# Nanobody substitutions against a Vibrionaceae RNA-binding protein

A tryptophan on a β-strand, flanked by an aspartate and an isoleucine, marks the site on the target, an RNA-binding protein from Vibrionaceae. The binder is a 118-residue nanobody. All structures and effects on binding are computed estimates, presumably reasonable but not measured.

Target sequence: MKQHSLKIRTEYLNAILDGDKTFEIRENDRDFKVGDRIHLSDGNRYLVIRIKYITDFAQQDGYIVFSFDWIEGGKL

Starting nanobody: EVQLVESGGGLVQPGGSLRLSCTASGMIENIQYMGWYRQAPGNQRELAATISRYGGTLYADSVKGRFTISRDKNTVYLQMNSLKPEDTAVYYCHLVKPIGIFRGAKYWGQGTQVTVSS

Predicted complex (target, then binder):
Amino acid sequence: MKQHSLKIRTEYLNAILDGDKTFEIRENDRDFKVGDRIHLSDGNRYLVIRIKYITDFAQQDGYIVFSFDWIEGGKL
Amino acid sequence: EVQLVESGGGLVQPGGSLRLSCTASGMIENIQYMGWYRQAPGNQRELAATISRYGGTLYADSVKGRFTISRDKNTVYLQMNSLKPEDTAVYYCHLVKPIGIFRGAKYWGQGTQVTVSS
């Protein structure tokens, strides 16, 4: 299990919290795996999410889409 | 389908306290997080507090230190202390659950009025 740090725009963080955004699309430059944790931050607030499902189906080369659980949150 | 029933709103003087509760019923398996949004007259609805199924919490800056969110199964509570006139709003219970690998559903309560006035 690894932990990664990623930035997210405030509008997308709000969409996650609101329930509209249930996924992330990212370049797989860090070999993301199911069970990995991600510290997602907009510079003011953060979530720690855990990857549930990953696929690269229909993505540009080097990109993945993944779903997640929200584990922790707070202010930076 | 999910139904959300809020209670605990009312009129209170500045410095007072209220405790909101919201109970979810219906298809309540796998609730990911529950929380409270609020809307004052003439403003957009804004997040007040939310709590994940794992106990992670997030608060708006305007309520941090005064409000405490907690959850017991399918009921979420908002303890509101040191209330200010600025906290006057309709408070809406909010619930998010998955309905597929990349799909979720969100649900809202009908709202409960909180009025902080001297």

Numbering runs sequentially along each chain, not by an antibody scheme, and residues belong to the nanobody unless marked as the target's. At the start, Y33 in CDR1 and T50, S52 and L58 in CDR2 surround target W70. In CDR3, F102 lies against a patch that includes target F23, Y53 and V65, while K106 pairs with target D18 and D20.

(1) R53K, P98E and G104N together are predicted to strengthen binding. P98 has no steady contact, whereas E98 forms a salt bridge with target K52, albeit near the like charge of target D69. N104 rests on target T22, which glycine only grazes, and hydrogen-bonds to the target G19 backbone. K53 just reaches target D69. The new CDR3 contacts plausibly outweigh the hydrogen bonds lost by Q32 and S52, and all three substitutions are carried forward.

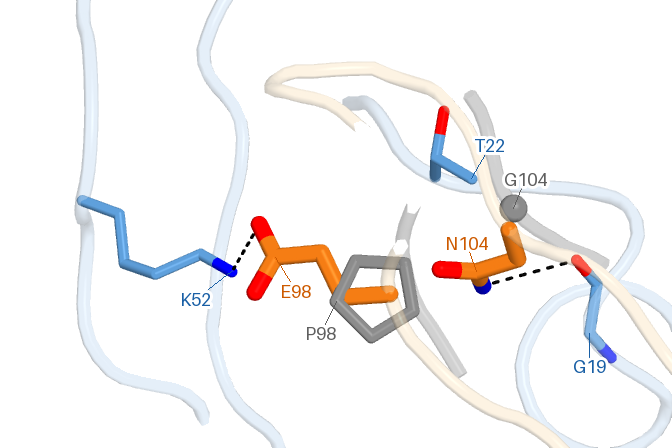
G104N and P98E with target G19, T22 and K52; old side chains are gray, new ones orange and target residues blue. Here and below, any dashes link polar atoms that lie close in one sampled model; only those that persist from model to model count as bonds in the text.

(2) I51E, T57A and N104D bring a large predicted loss. The candidate cannot be placed reliably, so its contacts are unknown. Aspartate lacks the amide donor of N104 and would add negative charge near target D18 and D20, while E51 puts a charge at a usually buried nanobody position. Either could be responsible.

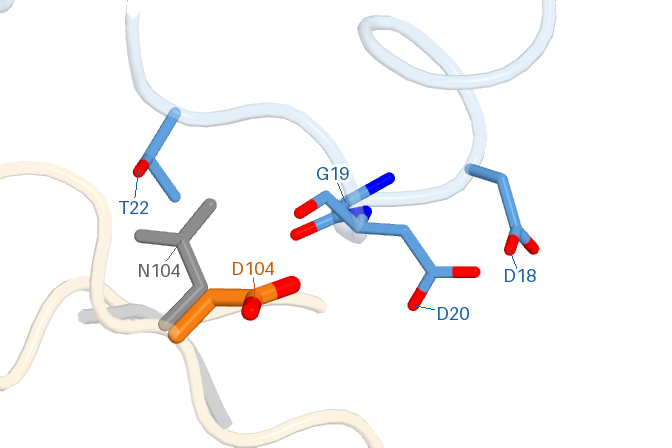
N104D, overlaid on the earlier pose, with target D18, G19, D20 and T22.

(3) S52D alone is computed to be strongly unfavorable. Serine sits against target W70, and no dependable complex emerges with aspartate. A larger, charged group probably fits poorly beside the indole ring, where it would have to shed water.

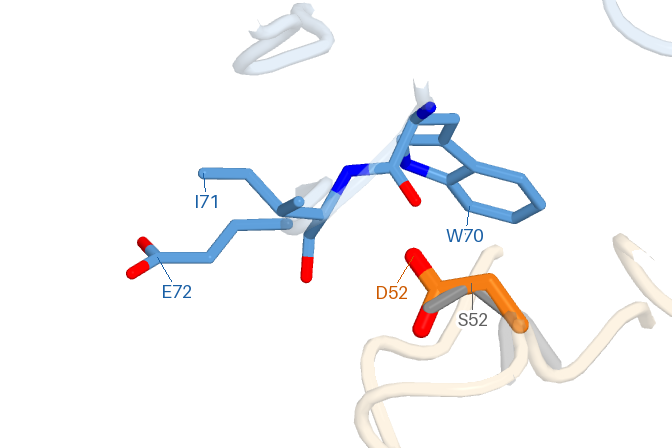
S52D, overlaid on the earlier pose, with target W70, I71 and E72.

(4) With K53L, G56A and F102Y, predicted binding is greatly reduced. The pose is uncertain, leaving several possible causes. The added hydroxyl may not suit the place F102 occupies among target F23, Y53 and V65. Alanine may crowd target W70 to E72, which G56 skims, and leucine removes a positive charge near target D69.

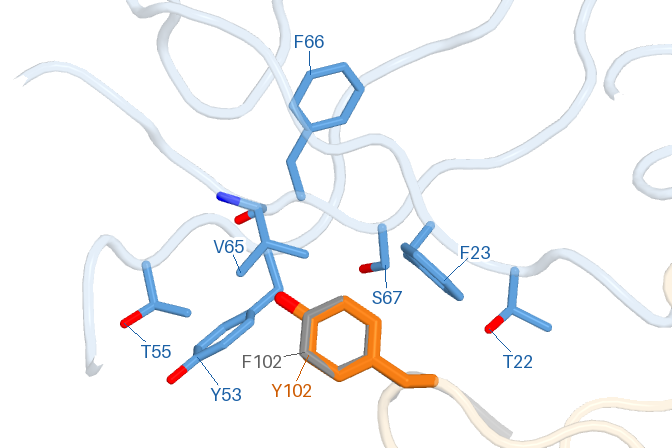
F102Y with target F23, Y53, V65 and their neighbors.

(5) T57I, E98Q and F102L are predicted to weaken binding. L102 keeps the backbone hydrogen bond to target T22 but loses the ring's packing on target F23, Y53, V65, F66 and S67. Q98 replaces the salt bridge to target K52 with a hydrogen bond, I57 remains peripheral, and Y33 loses its bond to the target I16 backbone. The lost packing and charge pairing are likely contributors.

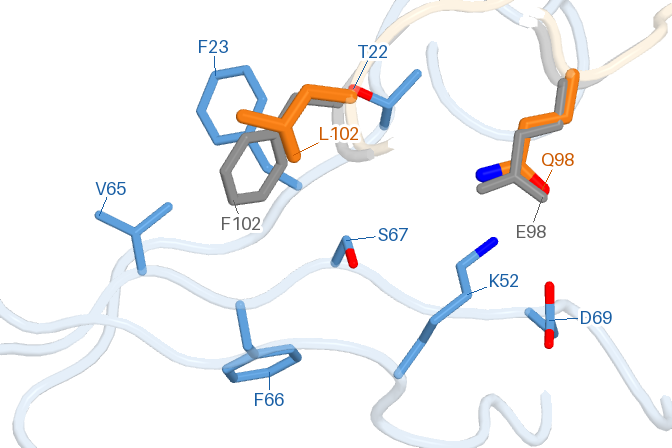
F102L and E98Q with target T22, F23, K52, V65 and D69.

(6) Y54A, E98T and I101M are predicted to diminish binding sharply. Y54 hydrogen-bonds to target R50 and D69 and lies against target D69 and I71; alanine retains only the isoleucine contact. T98 scarcely reaches target K52, so that salt bridge disappears too. M101 still contacts target Y53, making the other two substitutions the likelier causes.

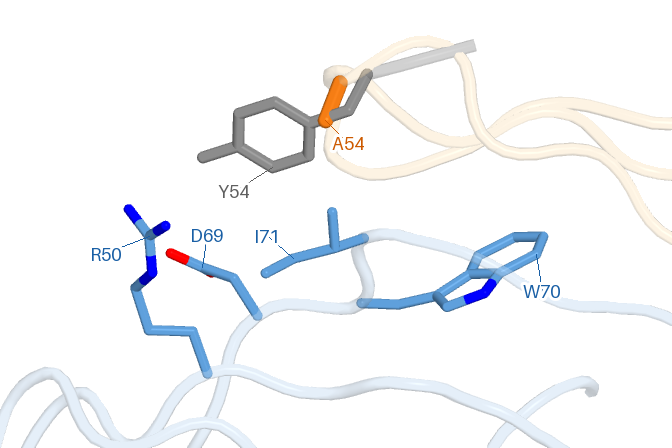
Y54A with target R50, D69, W70 and I71.

(7) F102S by itself produces a large predicted loss. The backbone bond to target T22 survives, and S52 regains its bond to the target I71 backbone, but serine leaves the patch around target F23, Y53 and V65 uncovered. The value of F102 therefore appears to lie in its large nonpolar ring.

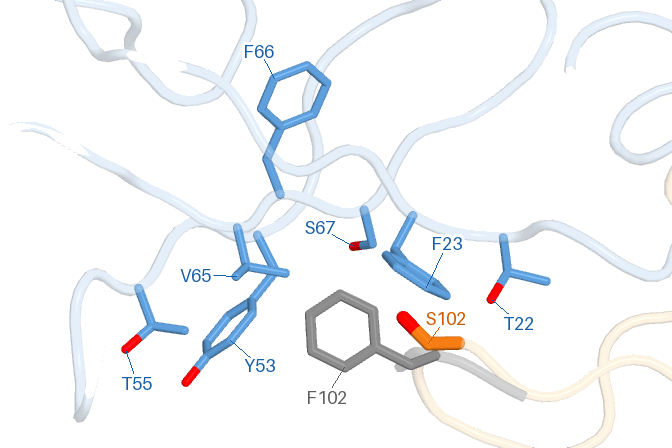
F102S with target T22, F23, Y53 and V65.

(8) Q32K is computed to be favorable. Glutamine only brushes target D69, and lysine only brushes target F68 and D69, so direct contacts do not explain the gain. Longer-range attraction to the aspartate is a reasonable guess. K32 joins the best design so far.

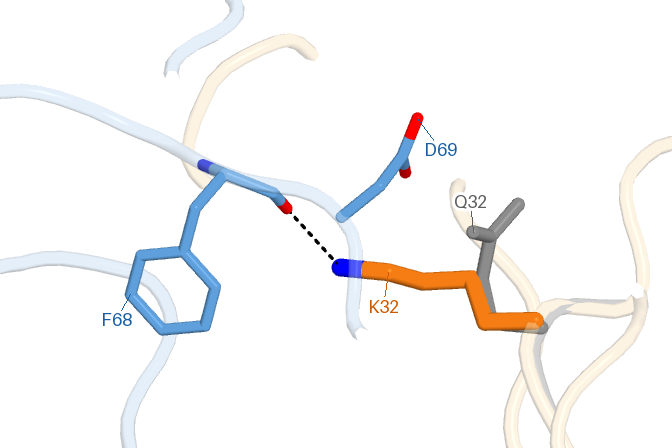
Q32K with target F68 and D69.

(9) S52Q with L58V is predicted to weaken binding greatly. In the best design so far, S52 touches target W70 and hydrogen-bonds to the target I71 backbone, while L58 meets target L17 and R45. The candidate has no trustworthy pose, but glutamine may be too long for the first site and valine too short for the second.

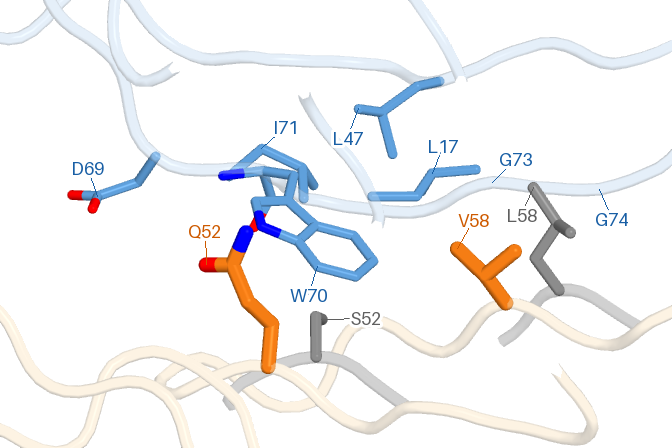
L58V and S52Q with target L17, L47, W70 and I71.

(10) Predicted binding is sharply reduced by Y33E, S52T and R103L. The new contacts are unresolved. Glutamate would put a charge where Y33 lies on target L17 and W70, and threonine adds a methyl branch beside the same tryptophan. R103 has only marginal contact with target T22, although its replacement may also matter.

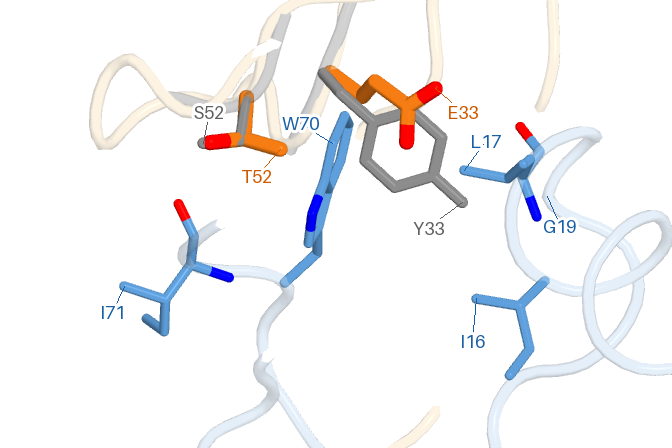
Y33E and S52T, overlaid on the earlier pose, with target I16, L17, W70 and I71.

(11) S52T, L58I and I101P are computed to be highly unfavorable, again without a reliable complex. Branching close to the backbone at positions 52 and 58 may spoil the fit around target W70 and L17. Proline, replacing an isoleucine that contacts target Y53, could also distort the loop that presents F102.

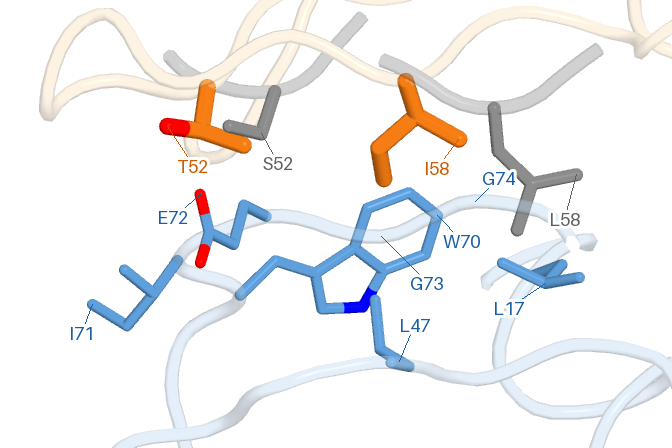
L58I and S52T with target L17, L47, W70 and I71.

(12) T57D and V96S give a large predicted loss. Serine gives up most of valine's contact with target G19, while D57, like threonine, only skims target W70, G73 and G74. Y33 also loses its contacts with target I16 and L17. A new salt bridge from K32 to target D69 and a bond from S52 to the target W70 backbone apparently cannot offset the reduced packing.

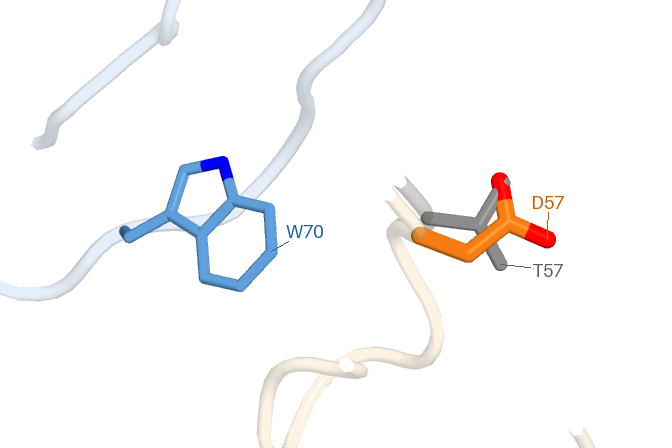
T57D with target W70.

(13) G56Y, V96Y and N104Y are predicted to diminish binding severely. No pose is credible, so crowding is only an inference: each tyrosine replaces a smaller residue close to the target surface. The bond from N104 to the target G19 backbone would probably be lost as well.

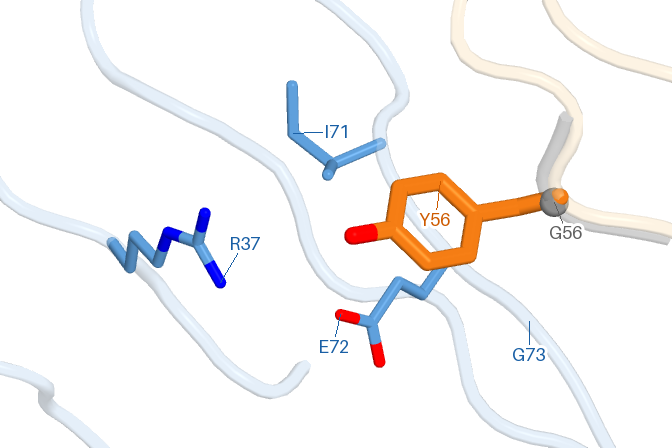
G56Y, overlaid on the earlier pose, with target R37, I71, E72 and G73.

(14) Y54K and L58W are computed to be strongly unfavorable. K54 forfeits the tyrosine's hydrogen bonds and packing and places a positive charge near target R50. W58 keeps leucine's contacts and extends to target W70 and G74. This pattern points to position 54, although neither substitution is tested alone.

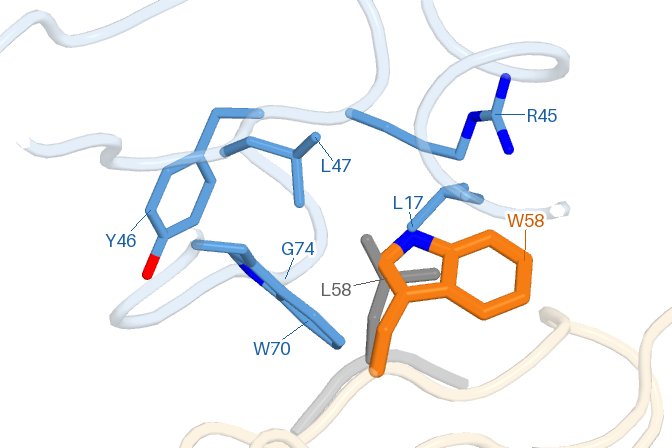
L58W with target L17, R45, W70 and G74.

(15) For S52L with L58H, predicted binding is greatly reduced. The binding geometry is undetermined, but a leucine side chain cannot reproduce serine's bond to target I71, and histidine brings polarity toward target L17. Every replacement of S52 so far is larger and accompanies a large predicted loss, suggesting a tight space.

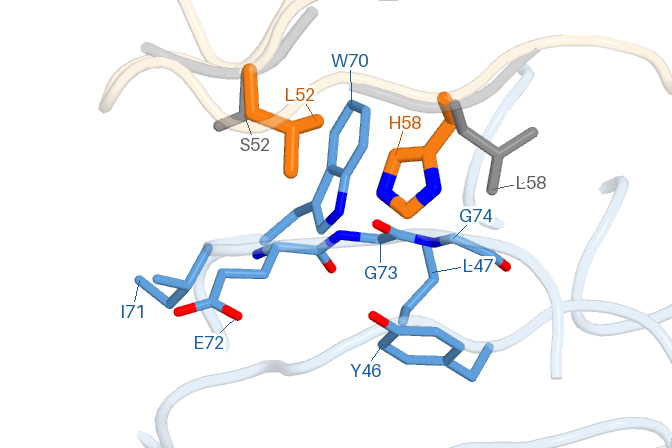
L58H and S52L, overlaid on the earlier pose, with target L47, W70, I71 and G73.

(16) Y33S and L58F are predicted to boost binding. F58 retains the contacts with target L17 and R45 and adds target L13, L47, W70, G73 and G74. S33 still touches target W70 but gives up target I16 and L17, while K32 forms a salt bridge with target D69, despite nearing target K52. The broader packing of F58 plausibly compensates for the lost tyrosine, and both substitutions are kept.

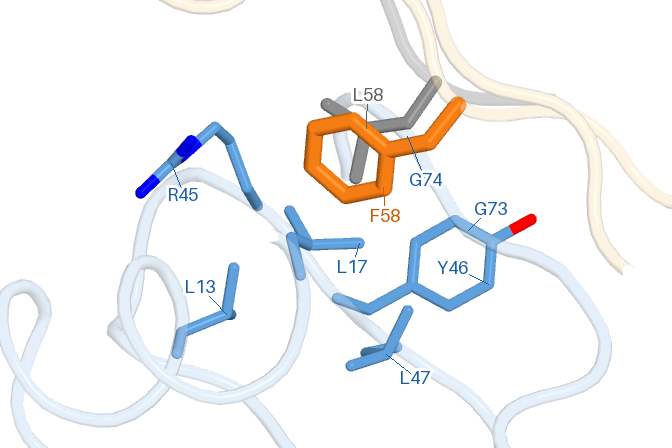
L58F with target L13, L17, R45, L47, G73 and G74.

Candidate 16 is the best overall, with a large predicted gain over the start. It carries Q32K, Y33S, R53K, L58F, P98E and G104N, and its interface is modelled with confidence.

Final nanobody: EVQLVESGGGLVQPGGSLRLSCTASGMIENIKSMGWYRQAPGNQRELAATISKYGGTFYADSVKGRFTISRDKNTVYLQMNSLKPEDTAVYYCHLVKEIGIFRNAKYWGQGTQVTVSS

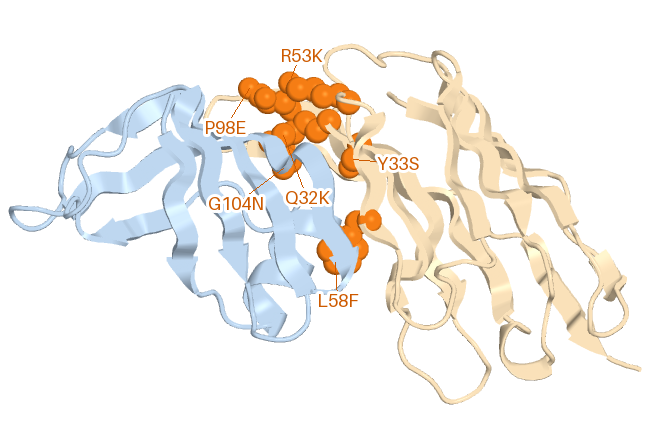
The final complex, with the target pale blue, the nanobody pale orange and side chains that differ from the start as orange spheres.

The predictions favor a binder that covers two largely hydrophobic patches with phenylalanines: F102 against target F23, Y53 and V65, and F58 against target L13, L17, L47 and W70. Along the strand bearing that tryptophan, they favor a small serine at position 52, bonded to the target I71 backbone, and a tyrosine at 54 that both packs and hydrogen-bonds. Complementary polar groups complete the modelled interface: K32 and K53 pair with target D69, E98 with target K52 and K106 with target D20, while N104 bonds to the target G19 backbone.

The clearest things to avoid, each computed as a single substitution, are aspartate at 52 and serine in place of the ring at 102. Combined substitutions argue more tentatively against any larger residue at 52, leucine or tyrosine at 102, removing Y54, enlarging G56, and replacing V96, E98 or N104.